Interviewer: The target is a cupin type-2 domain-containing protein from Poribacteria bacterium, possibly a single domain of it: MTFGTVYINPGQANPRHMHPNCEEIIYILSGRCDHQLGDEWHALEAGMMLRIPRGVDHCARNTGWDAVRMIIAYSAPDRETIFYDD

The starting nanobody, numbered sequentially along its chain, is: EVQLVESGGGLVQAGGSLRLFCAASGFPVSDYKMAWLRQAPGKRREWVALINPRGNTYYADSVKDRFTISRDNAKNTVSLQMNSLKPEDTAIYFCARNESPDDILWGQGTQVTVSS

Predicted structure:
């Protein structure tokens, strides 16, 4: 298992990516973001969680005015990542 | 200069097999995360298989137990053995060196068509 934190400034996004060997859970500590999950988009704010199944492409975009802080957990200690060009 | 060139695509009957090859120039495949992705008409590109420098392999659930990724360091190639092919496997297959969001090298792609 891997545990971490992510910080996204207003107007920024992390790169679109996927993890072939683990699922991911995110928990929003503060701020709000639009989170892509495959073909879906989820509006998330503090107190909300999202489960990202293994192999599903995703990214988080901070469309708000405050920083987004989240806790992330991966189901594997040796997380792999594949990136996309967009 | 660095380059990837895919080959081995074609038309095959459902239940059949194909082997795709990806020839790399300008870098050793053993040092990089190498992947196969595919894109069917009207769909987003999806991941198929990955081999990392340690030699660990990973597969999308839809192809697990039917496809095998491997590499030949002496020939500097990555290959994808595809068995028990289905019509939904029809796509353009791309080889990629996929290190970081700013460092992705793609081949031109090779067409695989599976007839029912």
């Amino acid at each position: 298992m891997t545990f971490g934190t992510v910080y996204i400034n207003p107007g920024q996004a992390n790169p679109r990516h996927m993890h072939p060997n683990c699922e991911e859970i995110i928990y929003i500590l503060s701020g709000r973001c639009d989170h892509q999950l495959g073909d879906e988009w989820h509006a998330l704010e503090a107190g909300m969680m999202l489960r990202i199944p293994r192999g599903v492409d995703h990214c988080a975009r901070n469309t708000g005015w405050d920083a987004v802080r989240m806790i992330i957990a991966y189901s594997a200690p040796d997380r792999e990542t594949i990136f996309y060009d967009d | 200069e660095v380059q990837l060139v895919e080959s081995g695509g074609g038309l095959v009957q459902a239940g059949g097999s194909l082997r795709l090859f990806c020839a790399a120039s300008g870098f050793p495949v053993s040092d990089y995360k190498m992947a196969w992705l595919r894109q069917a008409p009207g769909k987003r590109r999806e991941w198929v298989a990955l081999i990392n420098p340690r030699g660990n392999t990973y597969y999308a659930d839809s192809v697990k137990d039917r496809f095998t990724i491997s590499r030949d360091n002496a020939k500097n190639t990555v290959s994808l053995q595809m068995n028990s092919l289905k019509p939904e496997d029809t796509a353009i297959y791309f080889c990629a060196r996929n290190e970081s969001p700013d460092d992705i090298l793609w081949g031109q792609g090779t067409q695989v068509t599976v007839s029912s």

Designer: All structures and binding outcomes here are computer predictions, not measurements.

Interviewer: Is D31S/N56R/P101I predicted to harm or help the complex?

Designer: It helps greatly and becomes the baseline. Neither S31 in CDR1 nor R56 in CDR2 makes steady contact, and I101 in CDR3 rests on target P15 and F83, as proline did. The binder's framework R45, however, gains hydrogen bonds to target R16 and the Y84 backbone. Removing proline may let CDR3 settle differently, though no mutation is isolated.

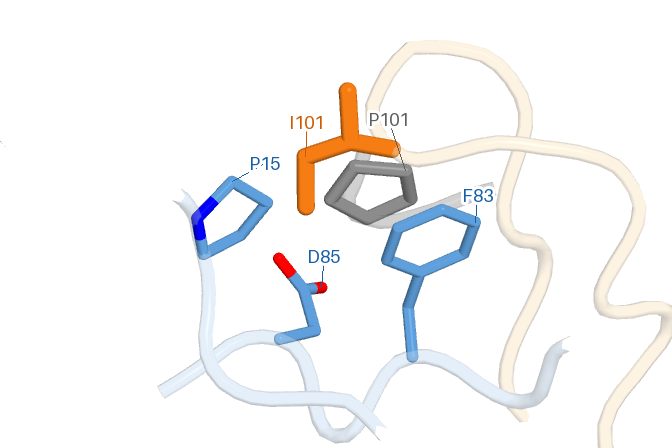
P101I beside target P15, F83 and D85, with the old side chain gray, the new orange and target residues blue. The close-ups each come from a single predicted structure, whose polar contacts are dashed; some don't hold up in repeat predictions, and the text doesn't count them.

Interviewer: Is E99A/I101P/D102Y a predicted improvement over the baseline?

Designer: No, it's a large step backward. Within CDR3, A99 loses a faint contact with target F83, and Y102 only grazes target P15. Proline keeps position 101's partners, but the binder's R45 loses its bond to target R16.

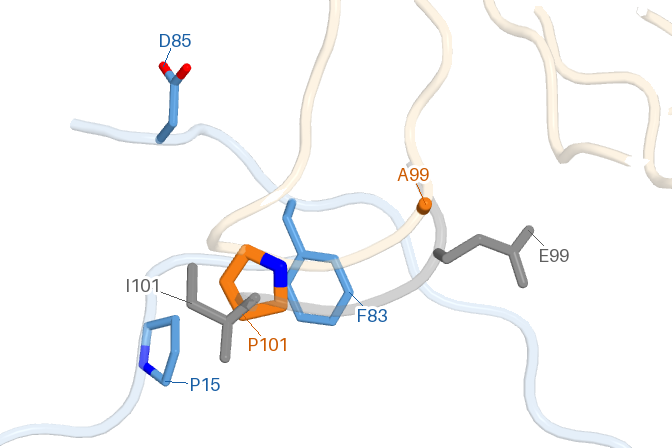
I101P and E99A with target P15, F83 and D85.

Interviewer: Does N98D/E99I/S100D gain or lose predicted affinity?

Designer: It loses a great deal, and no reliable pose emerges. The baseline's N98, in CDR3, lies against target I82 and hydrogen-bonds to the F83 backbone. Extra negative charge may be unwelcome near the target's acidic tail.

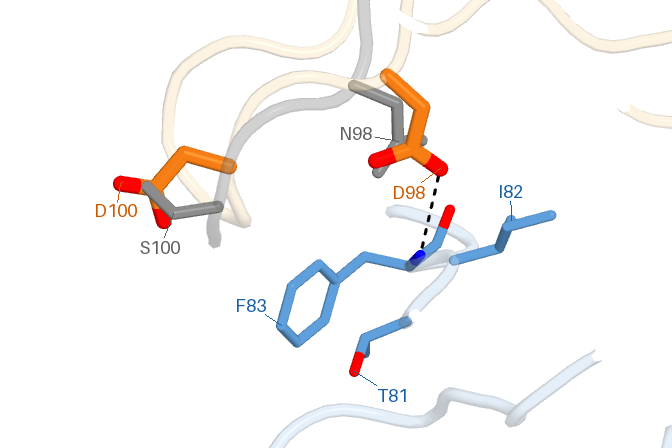
N98D and S100D with target T81, I82 and F83.

Interviewer: In which direction does N98Y/I104A push predicted binding?

Designer: Sharply downward. Y98 keeps the backbone bond and adds packing on target F83, but A104 in CDR3 hardly reaches target D85, where isoleucine packed. The binder's I101 also leaves target P15, so the loop may fit less well overall.

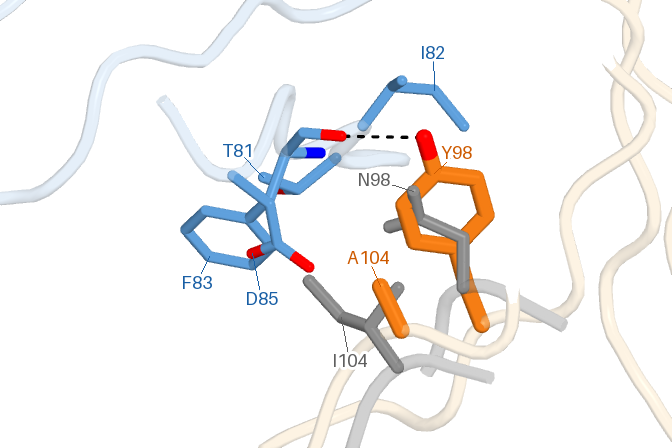
N98Y and I104A with target T81, I82, F83 and D85.

Interviewer: True or false: K33E/S100E is expected to outperform the baseline.

Designer: False, it falls far short, with no dependable pose. The baseline's K33, in CDR1, forms a salt bridge with target E80, bonds to the T81 backbone and touches I82. Glutamate there would plausibly repel E80, though S100E may contribute.

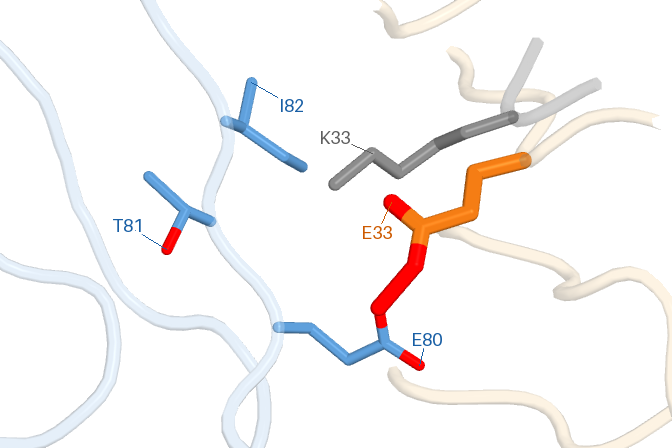
K33E with target E80, T81 and I82.

Interviewer: Is Y58N/N98L/S100V predicted to be harmful or helpful?

Designer: Very harmful, and its placement is uncertain. The baseline's Y58, in CDR2, covers target P20, N21 and E80, a surface asparagine is probably too small to span. Leucine also removes the polar side chain at binder position 98.

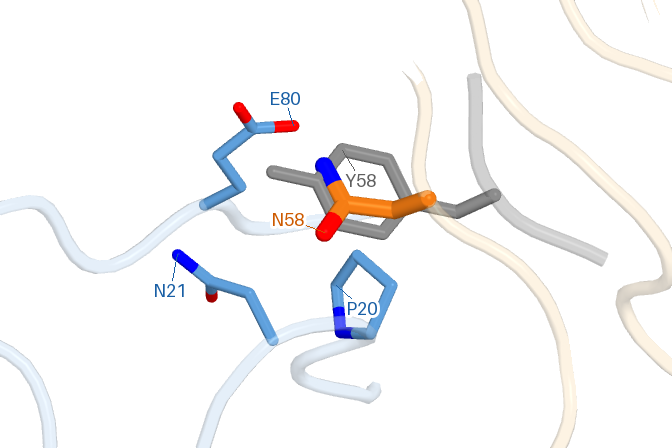
Y58N with target P20, N21 and E80.

Interviewer: Is Y58W/N98S/I101A a predicted improvement?

Designer: No, it's a major setback. All three new residues keep their predecessors' partners, so direct contacts explain little. Elsewhere, the binder gains contacts at target R54 and G55, while its R44 and R45 lose their hold on target R16.

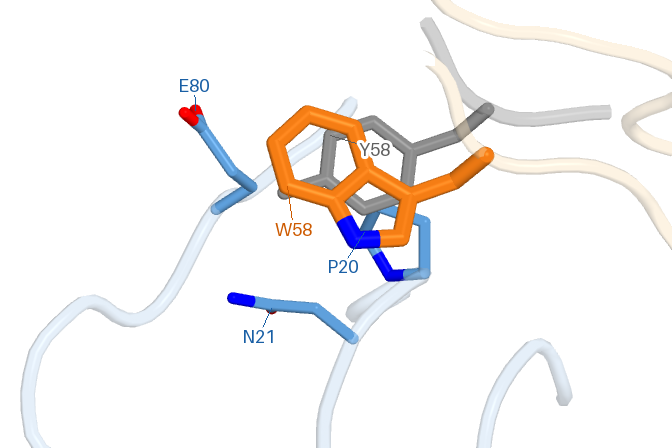
Y58W with target P20, N21 and E80.

Interviewer: Does E99Y/I101Y gain or lose predicted affinity?

Designer: It loses heavily. Y99 finds no steady partner, while Y101 still sits on target P15 and F83. Neighbors gain some packing, but the binder's R45 loses its bond to the target Y84 backbone, perhaps because the bulkier loop shifts the fit.

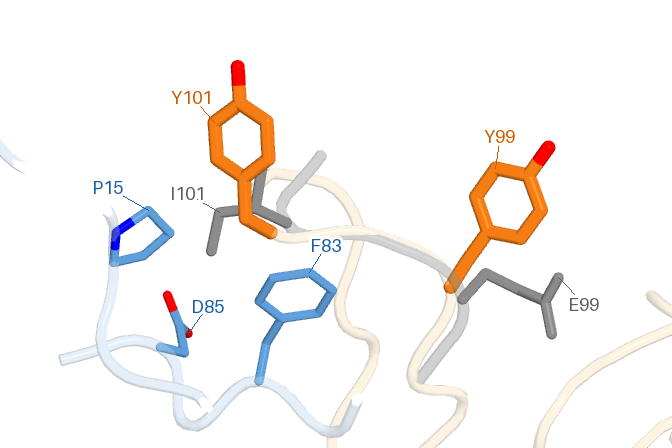
I101Y and E99Y with target P15, F83 and D85.

Interviewer: Which way does N52Q/S100Y move predicted binding?

Designer: It stays about level, so the baseline stands. Q52 in CDR2 preserves the amide's hydrogen bond to target E80, and Y100 only brushes target F83, as serine did. Both positions appear to have some latitude.

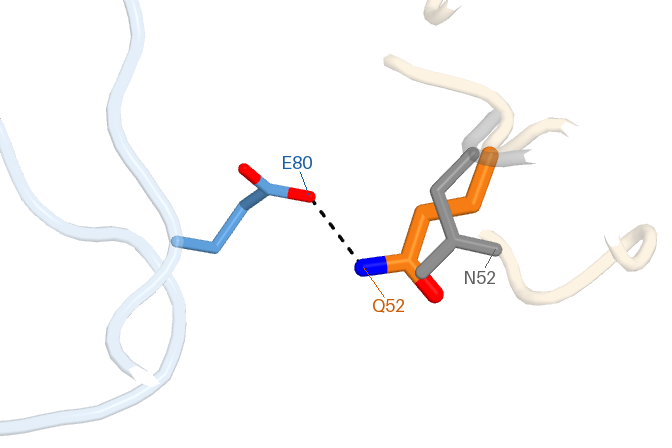
N52Q with target E80.

Interviewer: True or false: L50P/N98Y/I104V is expected to beat the baseline.

Designer: False, it underperforms badly. P50 in CDR2 adds target P20 to its I82 contact, and Y98 keeps its backbone bond. But the shorter V104 no longer reaches target D85, and the binder's R45 loses its bond to target Y84. The blame can't be divided.

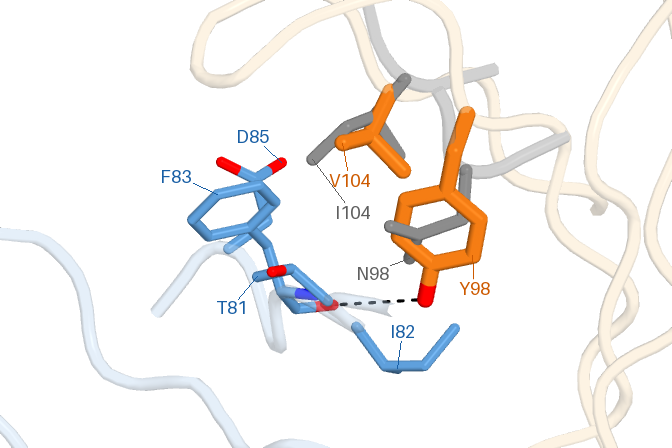
N98Y and I104V with target T81, I82, F83 and D85.

Interviewer: Does K33L/L50T harm or help the modelled complex?

Designer: It helps, and becomes the baseline. L33 gives up lysine's salt bridge and hydrogen bond but packs against target E80 and I82. The smaller T50 touches target P20 as well as I82, and the binder's framework L37 reaches that isoleucine too. Closer packing may outweigh the lost polar contacts.

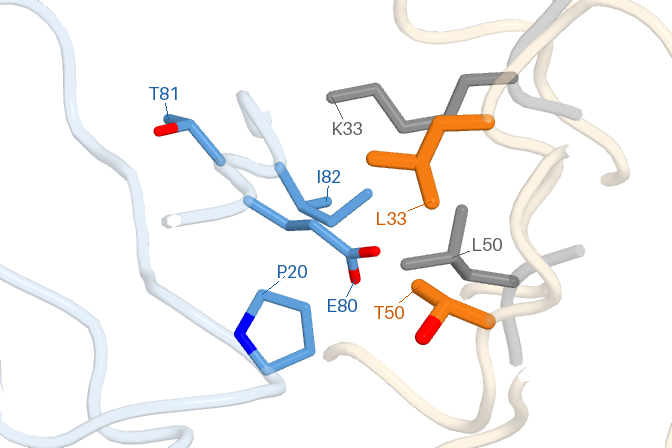
K33L and L50T with target P20, E80, T81 and I82.

Interviewer: Is T50L/I101P a predicted improvement on that baseline?

Designer: No, it's far worse. Both residues keep their partners, yet the binder's L33 loses target E80, its L37 loses target I82, and its R45 loses target R16. That last loss also accompanied the earlier return to P101.

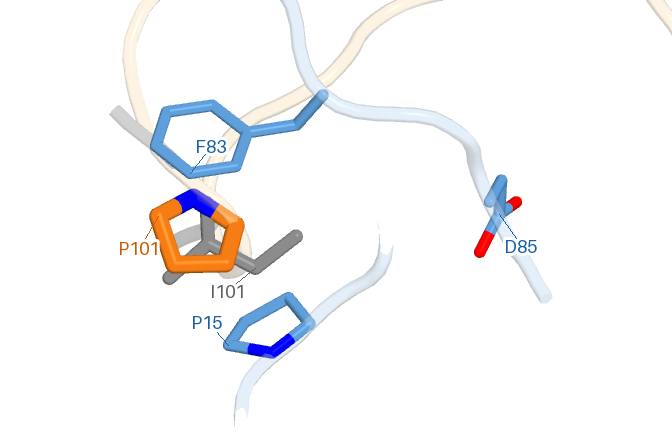
I101P with target P15, F83 and D85.

Interviewer: Does P28T/L33K/T50P gain or lose predicted affinity?

Designer: It gains, and is carried forward as the baseline. T28 in CDR1 has no steady contact. K33 restores the bond to the target T81 backbone, while P50 stays on target P20 and I82. The binder's W47 and Y58 add hydrogen bonds to the target's G55 backbone and E80, respectively. A compact residue at 50 may let these neighbors settle in.

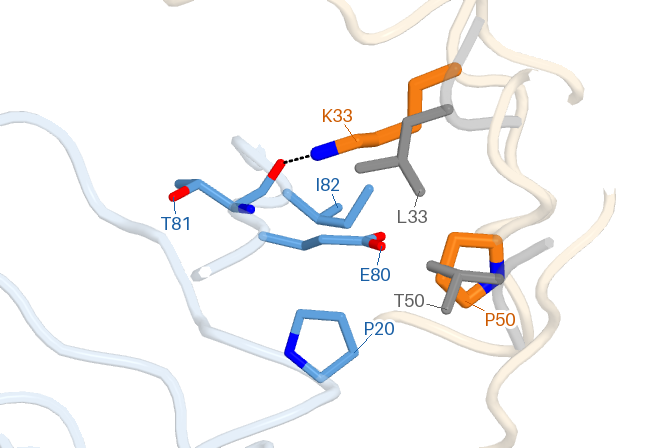
L33K and T50P with target P20, E80, T81 and I82.

Interviewer: Where does R56N/N98D/I101P push predicted binding?

Designer: Steeply downward. In this baseline, R56 forms a salt bridge with target D78, which neutral asparagine gives up. D98 keeps its bond to the target F83 backbone, but the binder's R45 loses its bonds to target R16 and Y84.

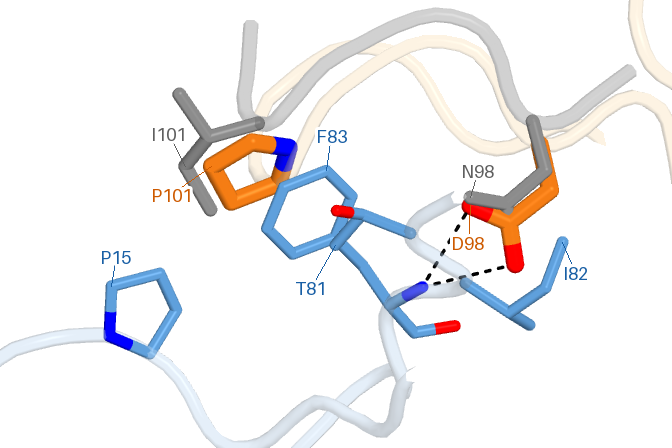
N98D and I101P with target P15, T81, I82 and F83.

Interviewer: True or false: Y58W/N98V is expected to outperform the baseline.

Designer: False, it does far worse and has no trustworthy pose. Tryptophan lacks the hydroxyl that probably lets Y58 bond to target E80, and valine replaces N98's amide with a nonpolar branch. Either could matter.

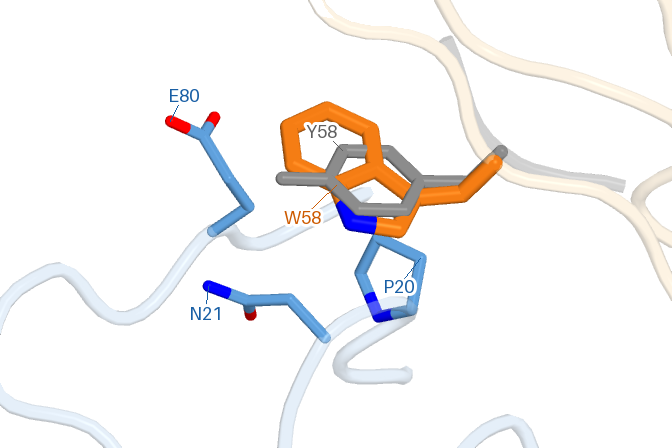
Y58W with target P20, N21 and E80.

Interviewer: Is N98G/I104F predicted to harm or help?

Designer: It harms severely, leaving the pose unresolved. Glycine removes the side chain lying on target I82 and may loosen CDR3. Phenylalanine might also fit poorly where I104 meets target F83 and D85.

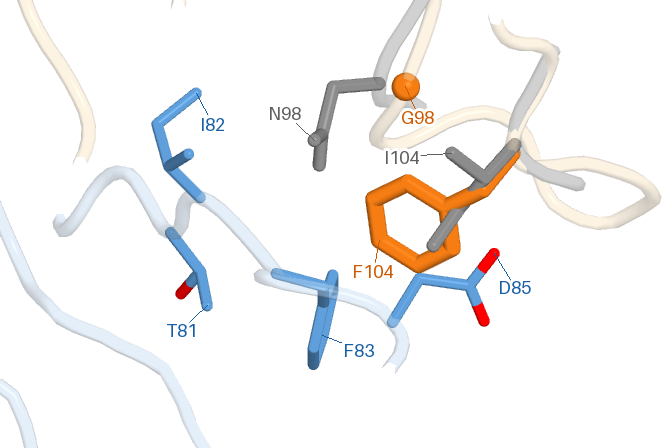
I104F and N98G, laid onto the baseline's pose, with target T81, I82, F83 and D85.

Interviewer: Is I101P/D102Y/I104K a predicted improvement?

Designer: No, it's a step backward. Y102 makes no steady contact, and K104 keeps target F83 but loses D85 despite its complementary charge. With P101 back, the binder's R45 again loses its bonds to target R16 and Y84.

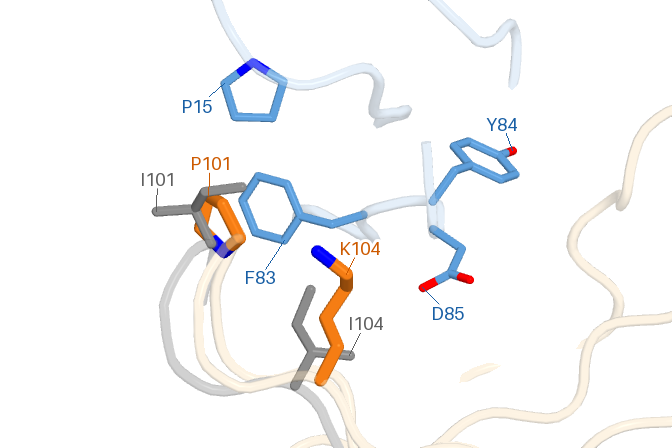
I104K and I101P with target P15, F83, Y84 and D85.

Interviewer: Does K33L/P50L/I101P gain or lose predicted affinity?

Designer: It loses substantially. L33 keeps target I82 but drops E80 and T81. L50 and P101 retain their partners, while the binder's R45 and W47 both lose target Y84. L33 did well alongside T50 and I101, so its setting probably matters.

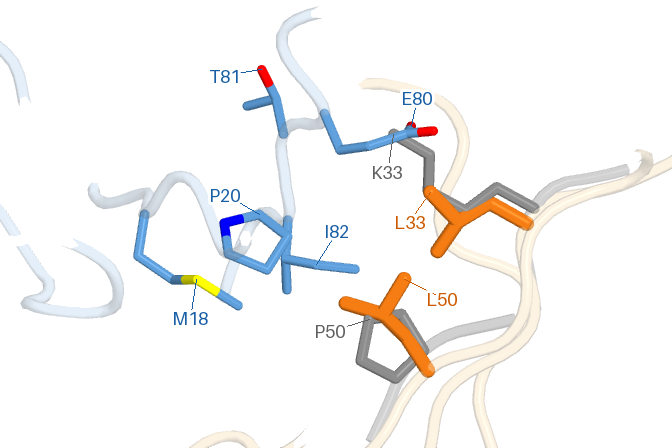
K33L and P50L with target M18, P20, E80, T81 and I82.

Interviewer: Which design comes out best overall?

Designer: The one carrying P28T/D31S/L50P/N56R/P101I, predicted to bind far better than the start, with a confidently modelled interface: EVQLVESGGGLVQAGGSLRLFCAASGFTVSSYKMAWLRQAPGKRREWVAPINPRGRTYYADSVKDRFTISRDNAKNTVSLQMNSLKPEDTAIYFCARNESIDDILWGQGTQVTVSS

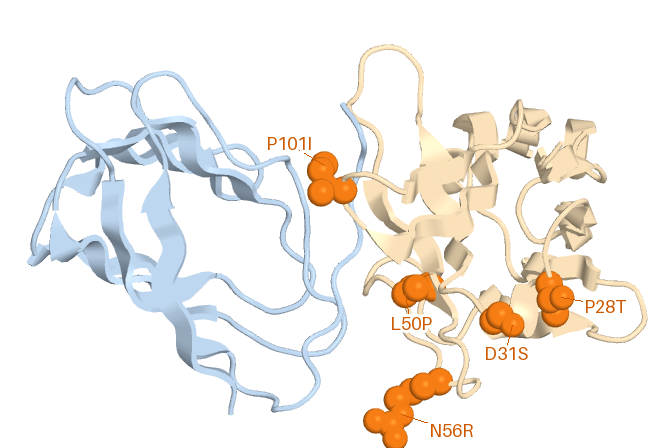
The final complex, with the target pale blue, the binder pale orange and side chains that differ from the start as orange spheres.

Interviewer: What does this target want from a binder?

Designer: The predictions favor a grip along the target's E80 to D85 stretch and the loop from P15 to N21. In CDR3, that means N98 at target I82 and the F83 backbone, and branched, hydrophobic isoleucines at 101, on target P15 and F83, and at 104, on target F83 and D85.

Around target P20 and I82, they favor compact proline or threonine at binder position 50. Target E80 suits the binder's Y58, an amide at 52, and lysine at 33, where leucine can also serve. The binder's R56 pairs with target D78.

The framework also carries the interface, although it was never varied. Its R45 bonds to target R16 and Y84, W47 covers target M18, P20, G55 and Y84, D61 pairs with target R54, and W106 bonds to target D85.

The predictions disfavor glutamate at binder position 33, a return to proline at 101, and replacing Y58, N98 or I104. Every variant that replaces I101 also costs R45 a hydrogen bond, so keeping a residue's own contacts seems not to be enough. Because mutations always came in groups, these preferences are inferences from recurring patterns or plausible chemistry.